# Shaping a nanobody against an ApeI dehydratase-like protein

The target, an ApeI dehydratase-like domain-containing protein from Pseudomonadota (possibly a single domain of it): MGRDGQAVLLPEVLGVSPRDDGIELALRIPEDLAYFHGHFDEISVVPGVAQIQWAVGYARSYLGLDWVFSHMEAVKFKELMLPGQGLALRLRYLDGGRKLEFRYFSEQAEYSSGRIYFHGDSV

The starting nanobody: EVQLVESGGGVVQPGGSLRLSCAASGFSLSRAAIYWYRQAAGIERELIASILFDGRILYVDSVKGRFTISRDNSENTMYLQMNSLRAEDTGLYYCAAIHRTRTRIRAYWGQGTLVTVSS

Backbone model:
């Protein structure tokens, strides 16, 4: 909840826990996330592209990852990510291949996961 | 060798102040995001303050306005200034850093320093 009264584009970060070679974020999906506007016919769902963009953005902020995107592998979208849900994002940096693993999950569900690869020639 | 070493913990009365220090060696804090965590008895460690790689400073609500995270890159030390301390602030306080080089990211932890707030 970084900008009251403006378009909400990000989850609310409720907590941050360091892990082995990464970090785990506790998140809440806002009811008023901008991606939900204009979807009157069906249930509101967080788009897969948003989930990936958030994972990369958090890796930049929390892990200092600023390398250039190369490609993705093993991207899976399982359970729908819905308004009001509490969930975790685990980010694991695997430096042997310049890989970022992301995993969105809760005690009840696996939402999505994947690997993102970067070139080592960013900034 | 890489180390983070906390100091400044102790016993203080409610309403008092303490300043925690965390000295880094073996890497430069200027290339790190820095964090303070606390752990009350029987509870998992919680993040309370951070300075991110993009310079944003974040606090959990329970410490906003009372705690200030800072760093002094010339001393390679991070700090947590704690004011208006309450009994519920009692716990073990850890510093942590995520250090980034061109090709790798590493997380480092301190050993913890005890803060006791009691009358």
């Amino acid at each position: 909840m970084g900008r009251d009264g403006q378009a909400v584009l990000l989850p609310e970060v409720l907590g941050v826990s360091p892990r082995d070679d990464g970090i785990e974020l506790a998140l809440r999906i806002p009811e008023d996330l901008a991606y939900f506007h204009g979807h009157f016919d069906e249930i509101s769902v967080v788009p897969g592209v948003a989930q990936i963009q958030w994972a990369v953005g958090y890796a930049r902020s929390y892990l200092g990852l600023d390398w250039v995107f190369s490609h993705m592998e093993a991207v899976k979208f399982k359970e729908l990510m819905l308004p009001g849900q509490g969930l975790a994002l685990r980010l694991r940096y695997l430096d042997g291949g310049r890989k970022l693993e992301f995993r969105y999950f809760s005690e009840q569900a696996e939402y999505s996961s994947g690997r993102i690869y970067f070139h080592g020639d960013s900034v | 060798e890489v180390q983070l070493v906390e100091s400044g913990g102790g016993v203080v009365q409610p309403g008092g102040s303490l300043r925690l220090s965390c000295a880094a060696s073996g890497f430069s804090l200027s290339r790190a995001a820095i964090y303070w965590y606390r752990q009350a008895a029987g509870i998992e460690r919680e993040l309370i303050a951070s300075i991110l790689f993009d310079g944003r400073i974040l606090y959990v609500d329970s410490v906003k306005g009372r705690f200030t995270i800072s760093r002094d890159n010339s001393e390679n030390t991070m700090y947590l200034q704690m004011n208006s301390l309450r009994a519920e602030d009692t716990g073990l306080y850890y510093c942590a850093a995520i250090h980034r080089t061109r090709t790798r990211i590493r997380a480092y932890w301190g050993q913890g320093t005890l803060v006791t707030v009691s009358s």

The target site includes a strand from Gly15 to Arg19, a loop carrying Asp20 and Asp21, and a helix end from Arg60 to Leu63. The loop from Gly64 to Trp67 also contributes, as do Tyr93 and Asp95. Numbering is sequential along each chain and follows no antibody scheme.

At the start, the nanobody's framework meets the strand, its CDR1 and CDR2 loops face the helix end, and CDR3 reaches the loop beyond. Every structure and effect on binding described here is computed, and none comes from an experiment. Each design is a mutant of the best design so far and is compared with it.

## The helix end and the loop beyond

Binder Arg56, in CDR2, hydrogen-bonds to target Ser61. What happens with Arg56Ile, whose side chain cannot make that bond?

Predicted binding is improved, and the mutation is kept. Ile56 makes no lasting contact, but binder Leu52 now rests against target Ser61. Binder Tyr35 trades its hydrogen bond to the target's Tyr62 backbone for contact with Val16, and binder Tyr37 hydrogen-bonds to that valine's backbone. Removing the long arginine may let the surrounding surface settle more favorably.

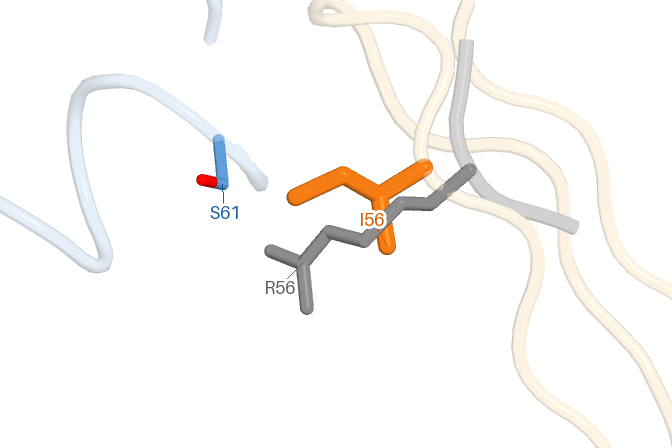
Arg56Ile beside target Ser61, with the old side chain in gray, the new one in orange and the target in blue. Throughout, dashed lines are the polar contacts of just the one model drawn; the text goes by what most predictions agree on, which may be fewer bonds.

In CDR3, Arg100 hydrogen-bonds to the target's Gly64 backbone and lies against Gly64, Leu65 and Trp67, while binder Arg104 only grazes target Tyr93. How does Arg100Leu/Arg104Ser fare?

It is a far poorer predicted binder and is dropped. No reliable bound arrangement emerges. Leucine cannot supply arginine's side-chain hydrogen bond, which may matter, but the two mutations cannot be judged separately.

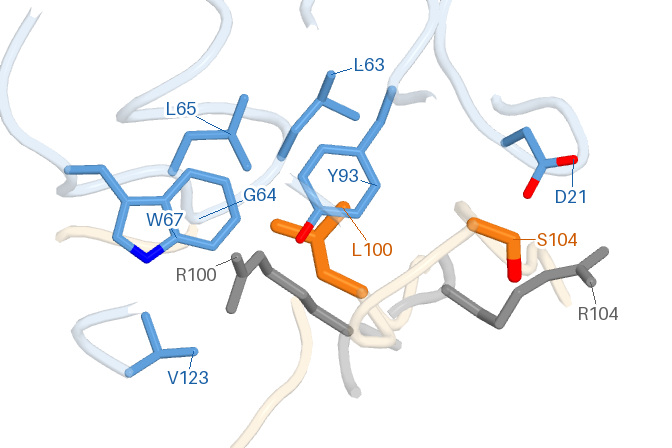
Arg100Leu/Arg104Ser laid onto the earlier design's pose, near target Asp21, Gly64, Leu65, Trp67 and Tyr93.

Tyr35, in CDR1, touches target Val16. Ile105, in CDR3, pairs its backbone with that of target Asp21 and nestles against Asp21, Leu63 and Tyr93. What does Tyr35Ser/Ile105Tyr do?

The predicted effect is strongly negative, and neither mutation is kept. The nanobody cannot be placed with confidence. Tyrosine might crowd the space at 105, serine might leave a gap at 35, or both.

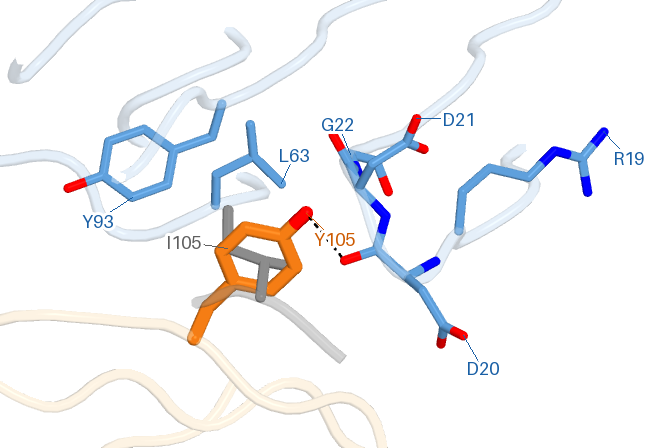
Ile105Tyr among target Arg19, Asp20, Asp21, Gly22, Leu63 and Tyr93.

## Between strand and helix

Ala32, also in CDR1, has no persistent target contact. Does Ala32Ser/Tyr35His, which puts a smaller ring where binder Tyr35 meets target Val16, help or hurt?

It is expected to help, and both mutations carry forward. Ser32 still has no steady partner, His35 only brushes target Val16 and Pro18, and binder Arg102 loses a backbone hydrogen bond to target Tyr93. These contacts do not explain the gain, and neither mutation can be credited alone.

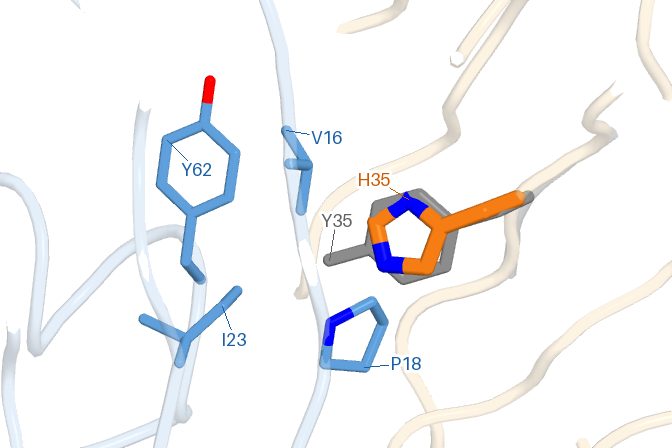
Tyr35His near target Val16, Pro18, Ile23 and Tyr62.

Ile98, in CDR3, sits against the target's nonpolar Pro18, Ile23 and Leu63. What follows from Ile98Thr?

Predicted affinity is higher, making this the best design so far. Thr98 only skims target Pro18, Tyr62 and Leu63, but binder Arg104 now meets target Asp95, and binder Arg106 forms a salt bridge with target Asp20. Threonine keeps isoleucine's branching with less bulk, perhaps letting the rest of CDR3 approach these acidic residues.

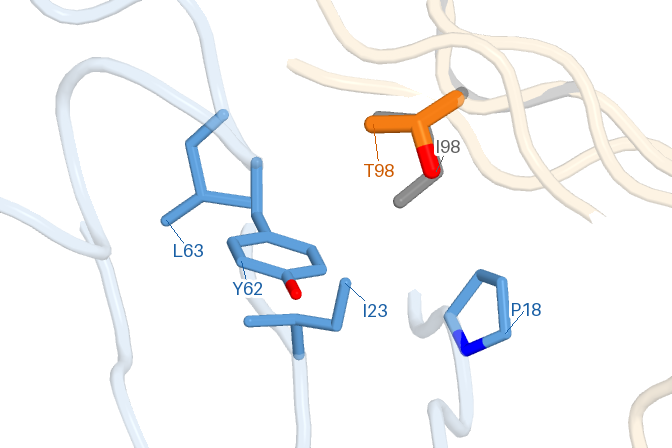
Ile98Thr facing target Pro18, Ile23, Tyr62 and Leu63.

## Around target Tyr62 and Leu63

Leu58, in CDR2, leans on target Tyr62. How does the interface respond to Leu58Asp?

Predicted binding is reduced, so leucine stays. Asp58 finds no steady partner, and binder Arg104 loses its packing against target Asp21 and Asp95. A short, charged side chain is probably a poor substitute for a hydrocarbon surface against the tyrosine ring.

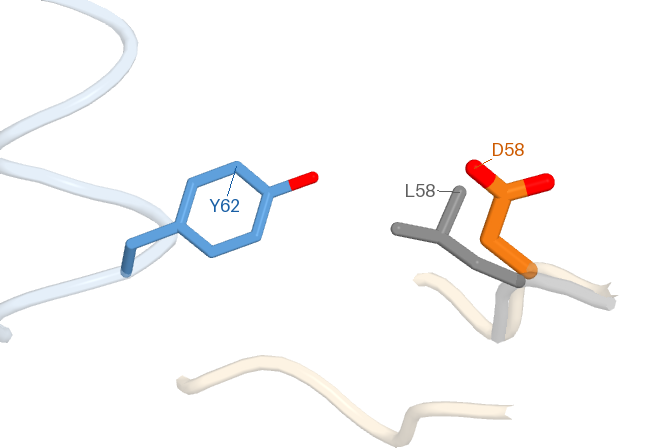
Leu58Asp beside target Tyr62.

Binder Ile105 now contacts target Leu63, Leu65 and Tyr93, while its backbone hydrogen-bonds to target Asp21. What is the effect of Ile105Met?

Predicted affinity is much lower, and the mutation is discarded. Met105 keeps these interactions except that with Leu65, and binder Arg104 leaves target Asp95. Flexible, unbranched methionine may fit less snugly, though the contact changes are modest for so large a drop.

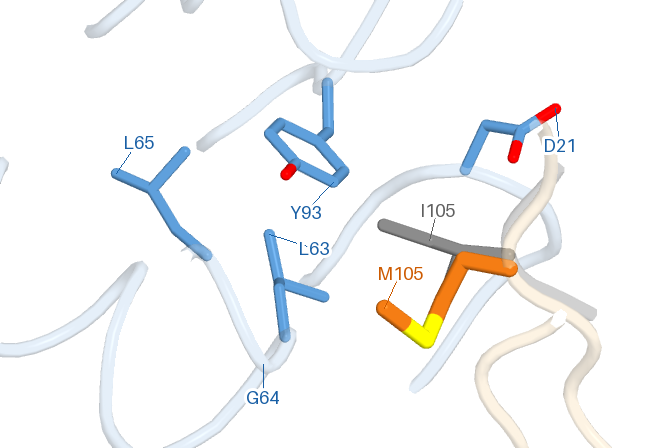
Ile105Met among target Asp21, Leu63, Gly64, Leu65 and Tyr93.

Leu52, in CDR2, lies against target Ser61 and Tyr62. What comes of adding an aromatic ring through Leu52Tyr?

The mutation is expected to hurt badly and is not kept. With no trustworthy model of the complex, new contacts cannot be assigned. The ring may be too bulky for the space beside the helix.

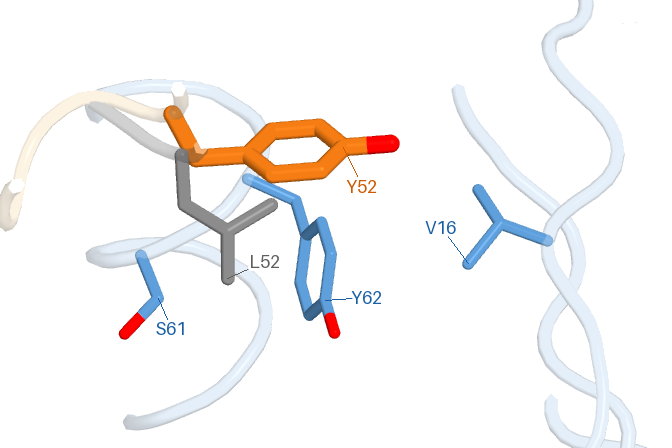
Leu52Tyr near target Val16, Ser61 and Tyr62.

Phenylalanine offers the same ring without a hydroxyl. How does Leu52Phe do at that contact with target Ser61 and Tyr62?

Predicted binding is again greatly reduced, and leucine remains. The nanobody's placement is uncertain here too. The hydroxyl alone therefore seems unlikely to explain the tyrosine result, which points toward the ring's size or shape.

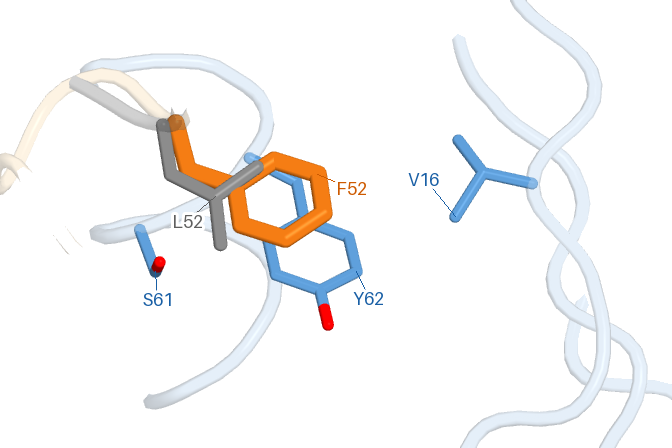
Leu52Phe near target Val16, Ser61 and Tyr62.

What if Leu58Trp enlarges the binder side chain that leans on target Tyr62?

This design is a poorer predicted binder and is set aside. Trp58 gives up Tyr62 for a glancing contact with target Val13, and binder Arg104 loses target Asp95. Taken with the aspartate result, this suggests that position 58 needs a shape that fits against Tyr62, beyond simply being hydrophobic.

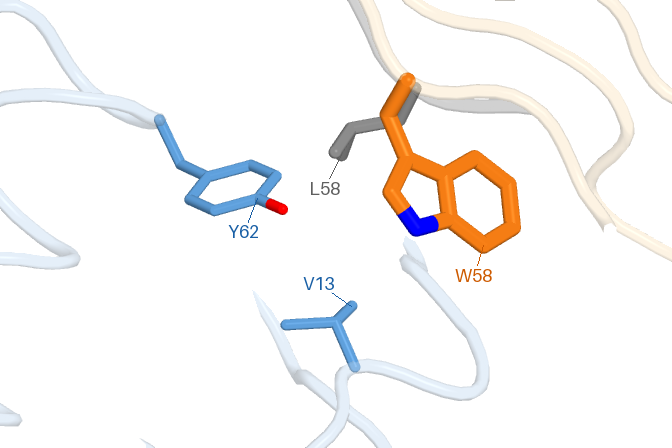
Leu58Trp with target Val13 and Tyr62.

Phe53, in CDR2, spans target Ser61, Tyr62, Leu63 and Gly64, with a backbone-to-backbone hydrogen bond to Ser61. Where does Phe53Leu leave the design?

Its predicted affinity is far lower, so phenylalanine stays. Leu53 retains the hydrogen bond and touches Ser61 and Leu63, but misses Tyr62 and Gly64. Binder Leu58 also switches from target Tyr62 to Val13, and binder Arg104 loses target Asp95. The broad ring probably covers the helix end in a way leucine cannot.

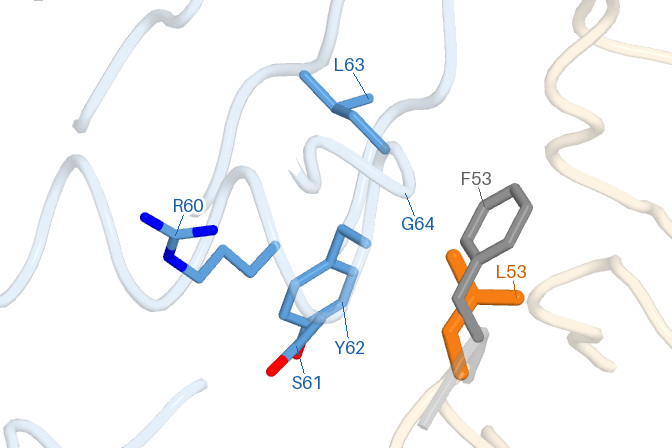
Phe53Leu beside target Arg60, Ser61, Tyr62, Leu63 and Gly64.

## CDR3 near target Tyr93

Binder Thr98 lightly contacts target Pro18, Tyr62 and Leu63. Binder Arg100 hydrogen-bonds to the target's Gly64 backbone and lies along Gly64 and Leu65. What does Thr98Ser/Arg100Tyr bring?

The predicted effect is negative, and the pair is dropped. Tyr100 touches target Gly64, Asp66 and Tyr93 and hydrogen-bonds to the latter two, but the Gly64 bond disappears. Ser98 no longer reaches target Leu63, and binder Arg104 loses target Asp95. The new bonds may not repay these losses, although either mutation could be responsible.

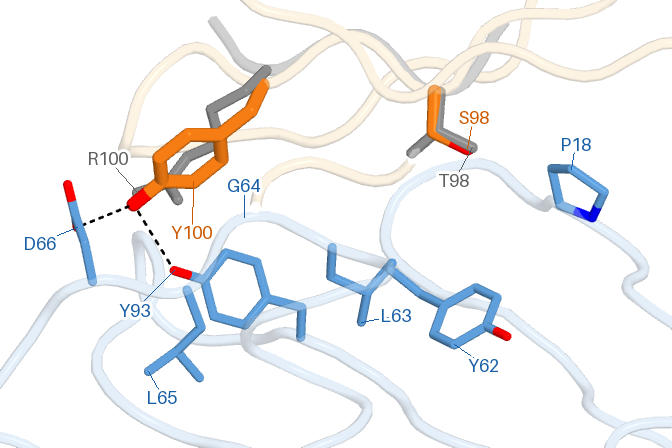
Thr98Ser/Arg100Tyr with target Pro18, Tyr62, Leu63, Gly64, Asp66 and Tyr93.

Ile105Asn puts a polar amide where the binder's isoleucine meets target Leu63, Leu65 and Tyr93. What is the result?

Predicted binding is essentially unchanged, and the best design so far keeps isoleucine. Asn105 preserves the backbone bonding to target Asp21, still touches Leu63 and Tyr93, and adds hydrogen bonds to Tyr93 and the Leu63 backbone. Binder Arg100 also bonds to target Tyr93. As with methionine, the Leu65 contact goes and binder Arg104 leaves target Asp95, but here the new hydrogen bonds plausibly compensate.

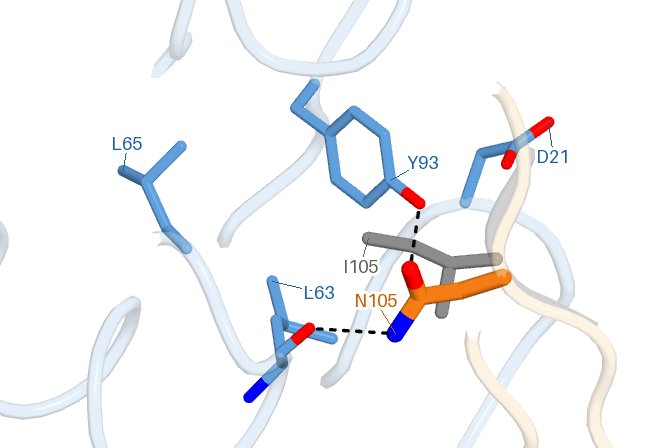
Ile105Asn among target Asp21, Leu63, Leu65 and Tyr93.

## The helix face and neighboring strand

Ala33, in CDR1, makes only faint contact with target Tyr62. How does the larger side chain of Ala33Ile fare?

Predicted binding is sharply reduced, so alanine is retained. No convincing bound position is found. A faint contact need not mean spare room, and isoleucine may crowd the helix or the binder's own loops.

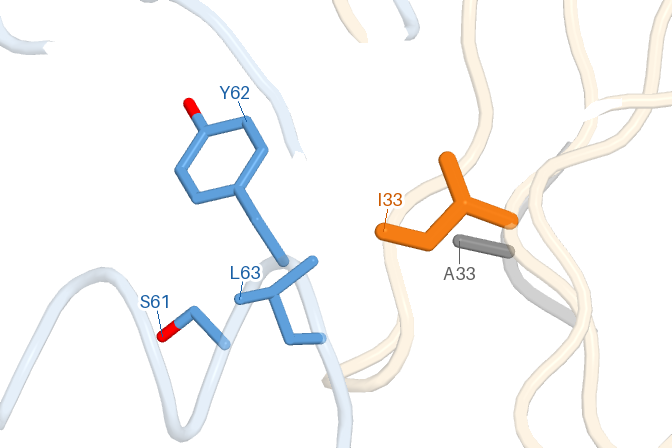
Ala33Ile near target Ser61, Tyr62 and Leu63.

What happens when Leu52Met places a flexible chain where the binder's leucine meets target Ser61 and Tyr62?

The design is a much poorer predicted binder and is rejected. Met52 touches the same residues, but binder Leu58 loses target Tyr62. Since both aromatic replacements also fare badly, leucine's compact, branched shape may be what lets this part of CDR2 seat well.

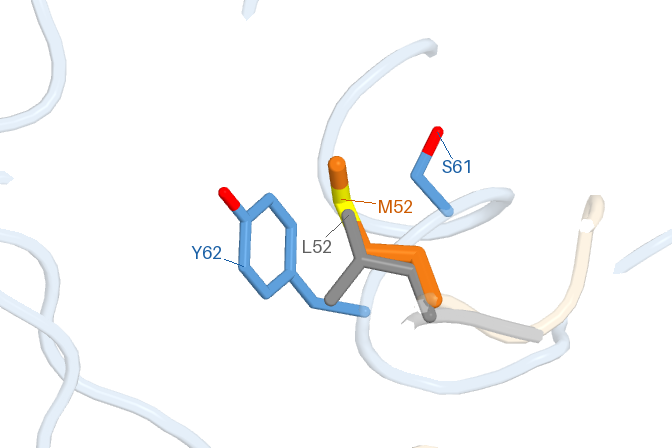
Leu52Met beside target Ser61 and Tyr62.

Binder Leu58 contacts target Tyr62, and Arg106, in CDR3, forms a salt bridge with target Asp20. What does Leu58Trp/Arg106His do?

The combination is expected to hurt and is not adopted. The nanobody shifts, with Trp58 against target Val13 and Gly15 and His106 lacking a steady partner. In the framework, Glu44 gains a salt bridge to target Arg19, Leu47 pairs backbones with target Val16, and Tyr37 trades its Val16 hydrogen bond for contact with target Pro18. Binder Arg104 loses its packing and salt bridge with target Asp21. The gains along the strand apparently fail to offset losses at the helix and acidic loop. Leu58Trp is unfavorable alone, so the histidine's share is unclear.

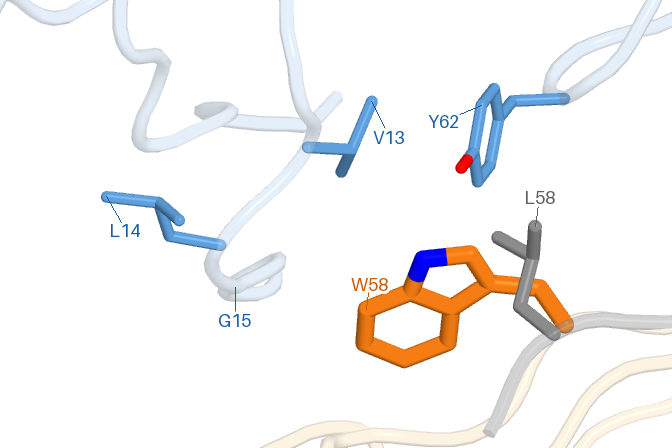
Leu58Trp near target Val13, Leu14, Gly15 and Tyr62.

## The whole interface

The best design overall carries Ala32Ser/Tyr35His/Arg56Ile/Ile98Thr: EVQLVESGGGVVQPGGSLRLSCAASGFSLSRSAIHWYRQAAGIERELIASILFDGIILYVDSVKGRFTISRDNSENTMYLQMNSLRAEDTGLYYCAATHRTRTRIRAYWGQGTLVTVSS

It is a far better predicted binder than the starting nanobody, and its interface is modelled with moderate confidence.

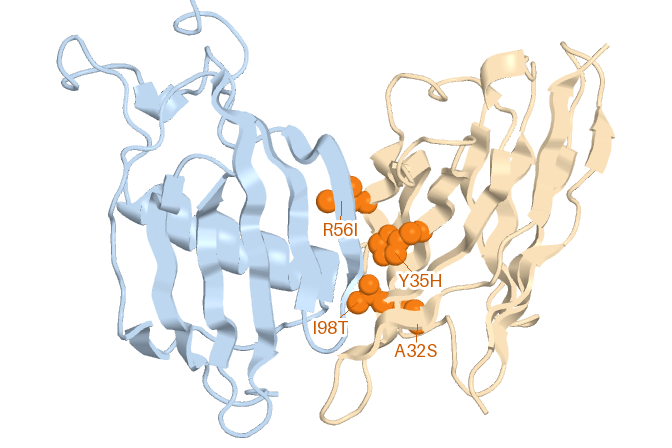
The final complex, with the target in pale blue, the binder in pale orange and the side chains that differ from the start as orange spheres.

At the target's helix end, the predictions favor closely fitted nonpolar side chains in CDR2: leucine at 52 and 58 against target Tyr62, and phenylalanine at 53 across target Ser61 to Gly64. Binder Asp54 adds a hydrogen bond to target Ser61, while framework Tyr37, Leu47 and Trp109 hold the strand at target Val16 and Pro18, though none of these four is varied.

In CDR3, the favored design has Arg100 bonding to the target's Gly64 backbone, and Arg104 and Arg106 pairing with target Asp21 and Asp20. Binder position 105 grips target Asp21 through its backbone and accepts either isoleucine for packing or asparagine for hydrogen bonding. The predictions also favor isoleucine over arginine at binder position 56, threonine at 98, and Ser32 together with His35, all with little direct contact.

They argue against isoleucine at binder position 33, aromatic rings at 52, methionine at 52 or 105, leucine at 53, and aspartate or tryptophan at 58. Replacing the CDR3 arginines at 100, 104 or 106 also looks unfavorable, although that evidence comes only from paired mutations.